The target is the sporulation protein SsgA from Streptomyces.

Target sequence: MAYHLDKSLDMELVLAPDEHVTVPASLRYGSDDPYAVTFAFHTGTEAPVTWTFARDLLADGVLRPTGDGDIRLWPSGAGHGMVLNLALSSPAGRARLAAPLRVVTDWLTHTYHLVPAGRETDDLDVEAELCRLLHGAG

Starting nanobody, numbered sequentially along the chain: QVQLQESGGGLVQPGGSLRLSCAASGFTIDQYAISWVRQAPGEGREWVSSIISLFGLIYYADSVKGRFTIARDNVKNTLYLLMDSLKSDDTAVYYCARLKDPDGGISWGQGTQVTVSS

Co-folded model of the target and the binder:
Amino acid sequence: MAYHLDKSLDMELVLAPDEHVTVPASLRYGSDDPYAVTFAFHTGTEAPVTWTFARDLLADGVLRPTGDGDIRLWPSGAGHGMVLNLALSSPAGRARLAAPLRVVTDWLTHTYHLVPAGRETDDLDVEAELCRLLHGAG
Amino acid sequence: QVQLQESGGGLVQPGGSLRLSCAASGFTIDQYAISWVRQAPGEGREWVSSIISLFGLIYYADSVKGRFTIARDNVKNTLYLLMDSLKSDDTAVYYCARLKDPDGGISWGQGTQVTVSS
């Protein structure tokens, strides 16, 4: 059985110096792909633009500058105004966005509660089976 | 070696039209977020329009919506701003600008003057 943790948030897309626009986004995690996270950017077209990358990379990026190539992450700001910056690059182009750091960090913590670090290869069917047995199925 | 060169400005009457060009060299225009920014005499810079290739999105300032159209030609490596229904308030030097990654720096062109006057 696969469990999913999805969180909606607003991200700020950089257009020019001191000019940003809000882009609705989703953070997506599933226990059936436990090493990866997906950011989905809802741009008003028929399907969101998605970026899938290592959960470990996000965990590093909320603490310190990390990443190379297609995605770079770094925190910035102070206190209540802290953000996670994303610099995205692909053959289709480049963009820079910012997300509220606390929202990303809280959601990421929940993904680690669902599937702890070092336990990504564990058989989640065993956990589902145990839950079924405890629920009284036999 | 990144260069942006604007052209197509000039004197036009109110209600008229102009097409501005921004020829890019040293990078491929479809790989970056590219914007038009203008500066009227004695004023600060005002963002006009952006094209964000990664998301396939185009944005306009409220003051120009419905009158201006941003476009690009990837073969010519050129960004355009098609300006219709020009007003005296549109008088400014128009610049194109590219956002650098990841440091957030900006590459600017030298600008082209648009003057809307009767």

All structures and effects on binding are computed rather than measured, and may be mistaken.

The first mutant, L54K in the nanobody's CDR2, is predicted to be strongly deleterious. The leucine lies against target W51, L88, G93, R94 and A95, whereas the lysine mutant cannot be placed on the target reliably. A charged side chain is probably costly to bury in this largely nonpolar site, and L54 stays.

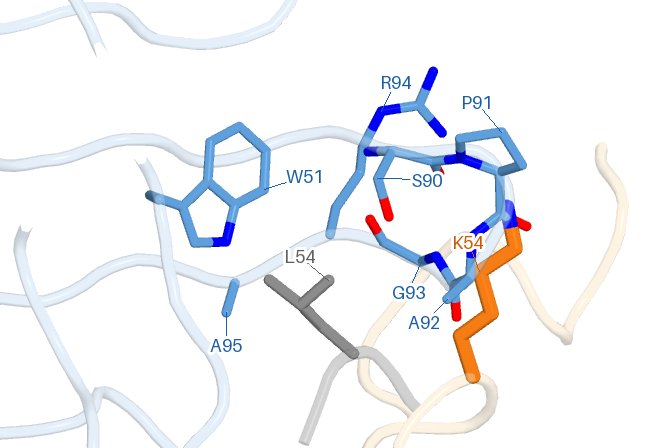
L54K laid onto the earlier pose, with the old side chain gray, the new one orange, and target W51 and S90 through A95 blue. Each close-up shows one of several predicted models, with close polar atoms joined by dashes; the text follows the consensus of the predictions, so the two can differ.

K100D, in CDR3, ranks better. The lysine has no steady partner, while the aspartate grazes target R96, and binder L99 gains contact with target L15. Exchanging a positive charge for a negative one beside an arginine plausibly improves the electrostatics. This mutant becomes the parent sequence, on which further substitutions are made and judged.

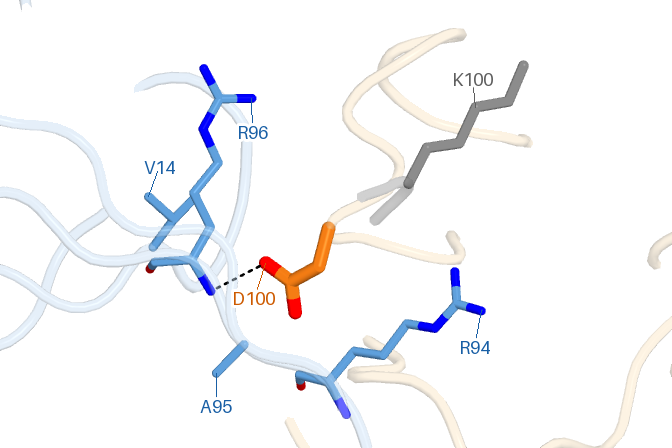
K100D near target R94 and R96, with the old binder laid onto the new pose.

F55Y, in CDR2, gives a much poorer predicted binder. The phenylalanine nestles among target L13, F41, T43, V49, A95 and L97, but tyrosine keeps only V49. The pocket seems unable to accommodate the added hydroxyl, and new hydrogen bonds from binder S53 and L54 to the backbone of target R94 do not compensate. F55 is retained.

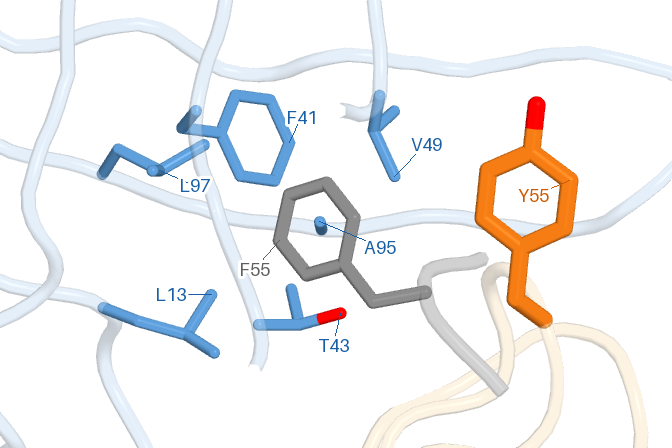
F55Y among target L13, F41, T43, V49, A95 and L97.

In CDR1, S35Y is predicted to boost binding. Serine hydrogen-bonds to the backbone of target L15; tyrosine gives up that bond and rests against target A16 and P17. Covering this nonpolar patch with a ring apparently outweighs both the bond and the contacts lost by binder L99 and W108. Y35 joins the parent sequence.

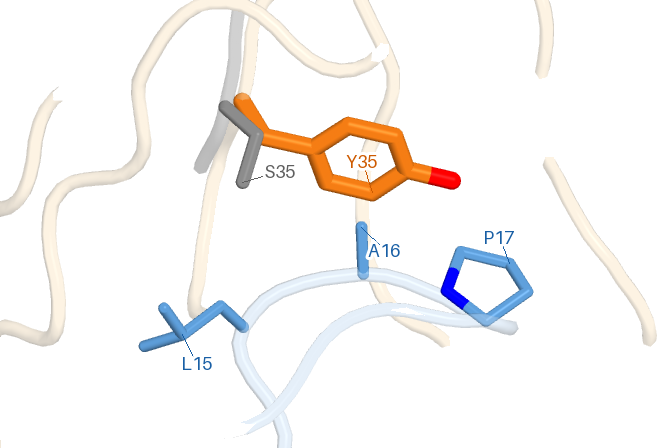
S35Y beside target L15, A16 and P17.

The CDR3 substitution P102Y is predicted to be neutral. Proline meets target W74, A87 and R96, while tyrosine keeps W74 and exchanges the others for R72. The larger side chain seems to trade one set of contacts for another of similar worth, so the parent sequence keeps P102.

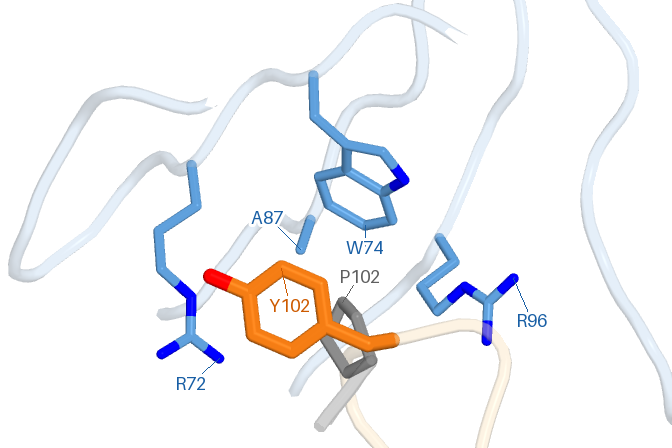
P102Y with target R72, W74, A87 and R96.

D30I, in CDR1, ranks about level with the parent sequence. Aspartate only skims target A92 and G93, and isoleucine does likewise while also brushing P91. Binder Q31 loses a backbone hydrogen bond to target R94. Position 30 is probably too peripheral for a hydrophobic side chain to bury much surface, and D30 remains.

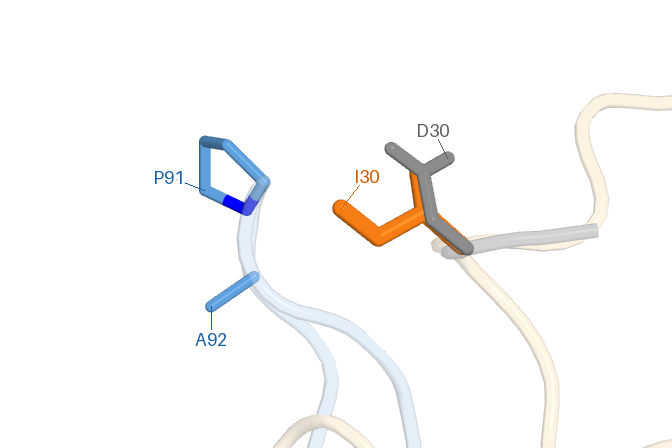
D30I next to target P91 and A92.

With Y35R, the nanobody comes out far behind in the prediction. Arginine restores the hydrogen bond to the backbone of target L15 and contacts L15 and A16, but gives up the tyrosine's contact with P17. Binder Y59 also loses target L13, and binder L99 loses target V14 and A16. A long, charged side chain likely unsettles this nonpolar region. Y35 is kept.

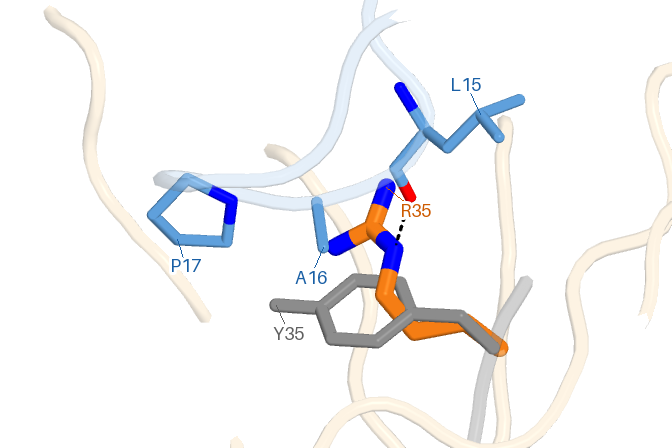
Y35R beside target L15, A16 and P17.

S50Y/D100E is predicted to diminish binding sharply. In the parent sequence, S50 of CDR2 sits against target L15 and hydrogen-bonds to its backbone, while binder D100 grazes target R96. The mutant has no dependable modelled placement. Crowding by a bulky ring where serine fits closely is a reasonable guess, but the substitutions are not tested apart, and neither is adopted.

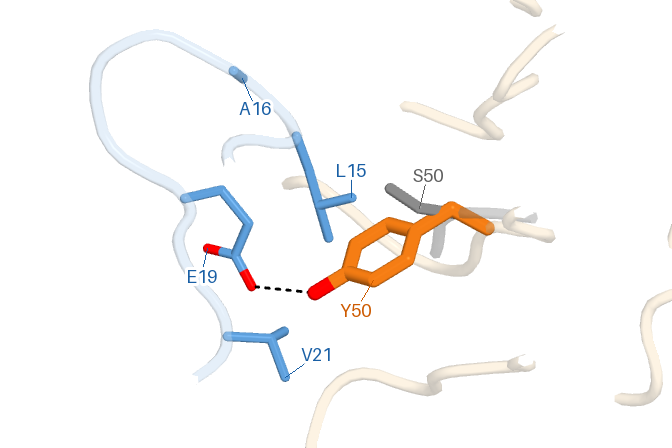
S50Y with target L15, A16, E19 and V21.

P102I leaves predicted binding essentially unchanged. Like tyrosine before it, isoleucine contacts target R72 and W74 in place of proline's W74, A87 and R96. Such different shapes faring alike suggests a tolerant position, at least for side chains that offer nonpolar surface to the tryptophan. Proline again stays.

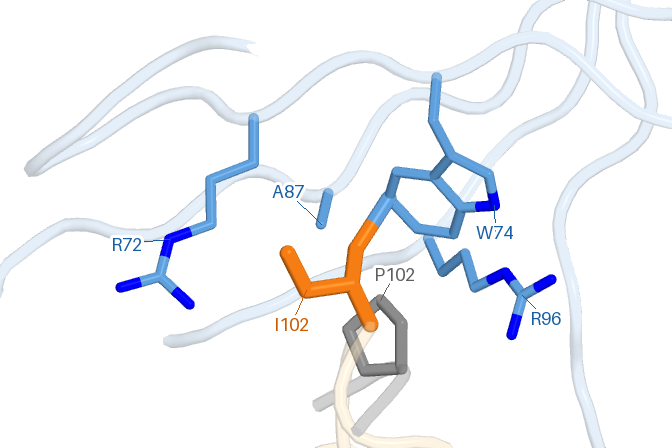
P102I with target R72, W74, A87 and R96.

The mutant A33V/Y59M comes out ahead in the prediction. In CDR1, alanine only brushes target R94, and valine extends this light contact to V14, L15 and A95. In CDR2, methionine keeps the tyrosine's contacts with target L15 and V21 but not L13. Binder L99 shifts from target A16 to P17, binder P102 reaches target R72, and target R94 gains a hydrogen bond with binder Q31 while losing one with binder Y32. The overall fit may be closer, though neither substitution can be credited alone. Both enter the parent sequence.

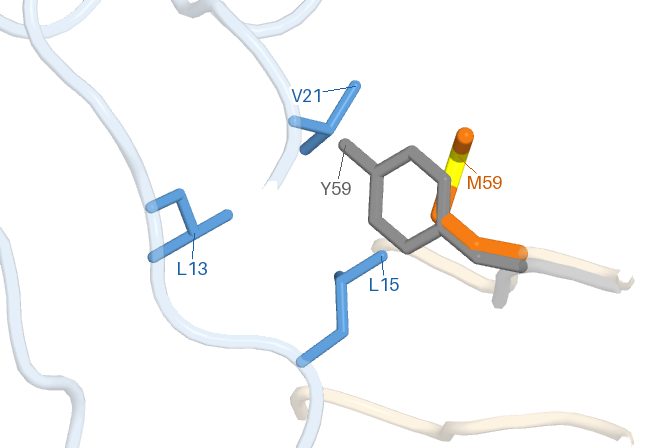
Y59M against target L13, L15 and V21.

Q31D/L54Q ranks far worse. Aspartate 31 keeps the backbone-to-backbone hydrogen bond with target R94 but loses the further bond that the Q31 backbone makes to that residue. Glutamine 54 hydrogen-bonds to target W51, S90, A92 and G93, yet loses the leucine's packing against L88 and R94. Together with L54K, this suggests that new hydrogen bonds do not repay the cost of burying a polar group here, although Q31D may contribute. The pair is dropped.

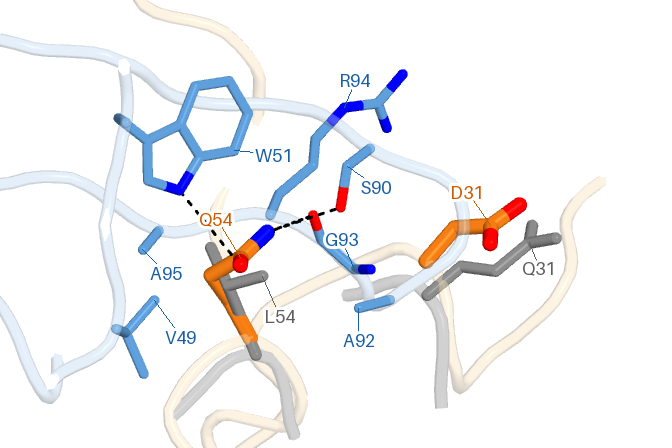
L54Q and Q31D with target W51, S90, A92, G93 and R94.

For Q31E/D100E, the predicted effect is neutral. Glutamate 31 retains only the backbone-to-backbone bond with target R94, and glutamate 100 merely skims target R96, to which the D100 backbone now hydrogen-bonds. Binder D101 loses its salt bridge to target R94, while binder Y32 regains a hydrogen bond there. The contacts do not clearly explain why the losses cost so little. The parent sequence stands.

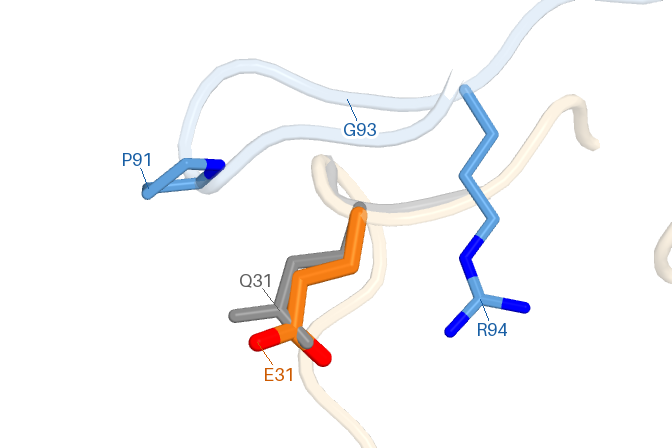
Q31E near target P91, G93 and R94.

M59F is neither a better nor a poorer predicted binder. Phenylalanine keeps the methionine's contacts with target L15 and V21 and adds L13, as tyrosine did earlier. Either a flexible chain or an aromatic ring seems able to cover this hydrophobic patch, and M59 is carried on.

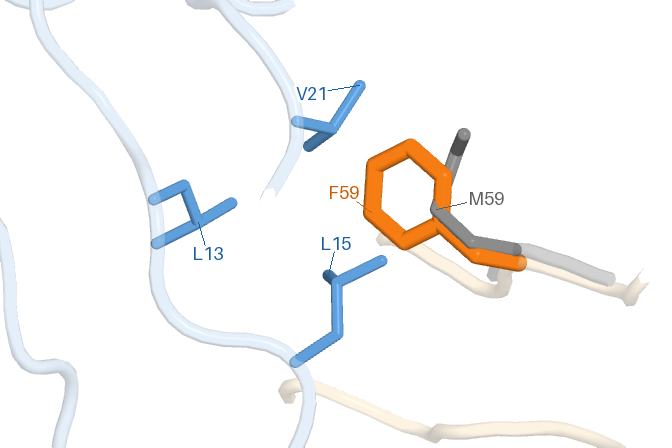
M59F against target L13, L15 and V21.

Y35L/L99I ranks about the same as the parent sequence. Leucine 35 holds target A16 but not P17, and isoleucine 99 replaces packing against target V14 and P17 with glancing contacts along V14 to A16. Binder D103 loses its salt bridge to target R72, while binder Q31 gains a hydrogen bond to the backbone of target P91. That gain may offset some losses, but the contacts leave the result largely unexplained. Neither substitution is kept.

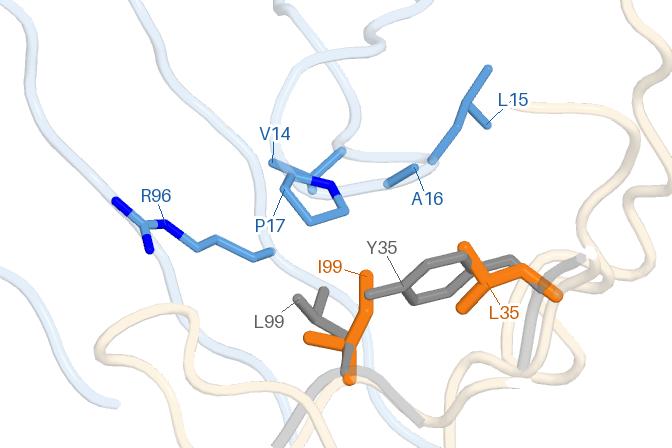
Y35L and L99I with target V14, L15, A16, P17 and R96.

I52L/L99I is predicted to be deleterious. Leucine 52 in CDR2 meets target L13 and L15 just as isoleucine does, while position 99 moves from target V14 and P17 to A16. Binder P102 loses target A87, and binder D103 again loses its salt bridge. Since L99I is tolerated alongside Y35L, the altered branching at 52 may matter, but no mutant isolates it. I52 and L99 both stay.

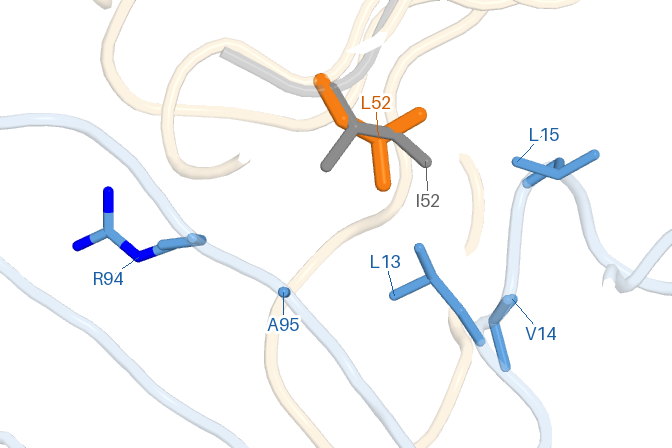
I52L with target L13, V14, L15, R94 and A95.

Y32G, in CDR1, ranks worse. The tyrosine lies against target R94, which glycine hardly reaches. That arginine also loses its hydrogen bonds with binder Q31 and its salt bridge with binder D101, although binder V33 gains contact with target L15. The ring probably holds the arginine in place for its other partners, and glycine may loosen the loop as well. Y32 is retained.

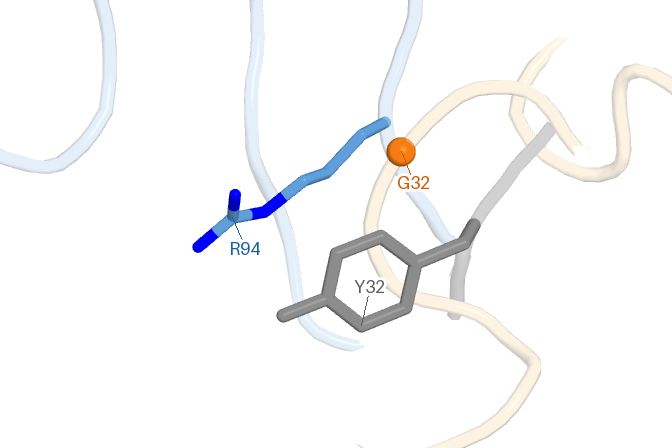
Y32G beside target R94.

The best design overall carries A33V/S35Y/Y59M/K100D. It ranks far better than the starting nanobody, and its interface is predicted with confidence.

Final sequence: QVQLQESGGGLVQPGGSLRLSCAASGFTIDQYVIYWVRQAPGEGREWVSSIISLFGLIMYADSVKGRFTIARDNVKNTLYLLMDSLKSDDTAVYYCARLDDPDGGISWGQGTQVTVSS

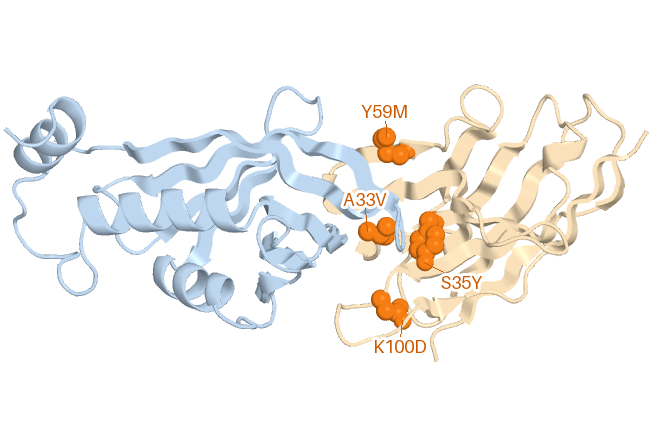
The final complex, with the target pale blue, the binder pale orange, and side chains that differ from the start as orange spheres.

Against SsgA, the predictions favor a hydrophobic core in CDR2: binder L54 against target W51 and L88, and binder F55 in the pocket lined by target L13, F41, V49 and L97. They also favor nonpolar cover for the target stretch from L13 to V21, supplied by binder Y35, W47, I52, M59 and L99, with the small binder S50 hydrogen-bonding to its backbone.

Around this core, the favored design engages the target's arginines. The backbone of binder Q31 and the ring of binder Y32 hold target R94, while the acidic CDR3 residues D100, D101 and D103 meet target R96, R94 and R72 respectively, the first through its backbone and the others through salt bridges. Binder positions 30, 59 and 102 allow some latitude.

The predictions argue against positive charge at binder positions 35, 54 and 100, a hydroxyl on the ring at 55, and removal of the ring at 32. Less directly, because the evidence comes from paired substitutions, they also discourage bulk at 50, leucine at 52 and a polar amide at 54.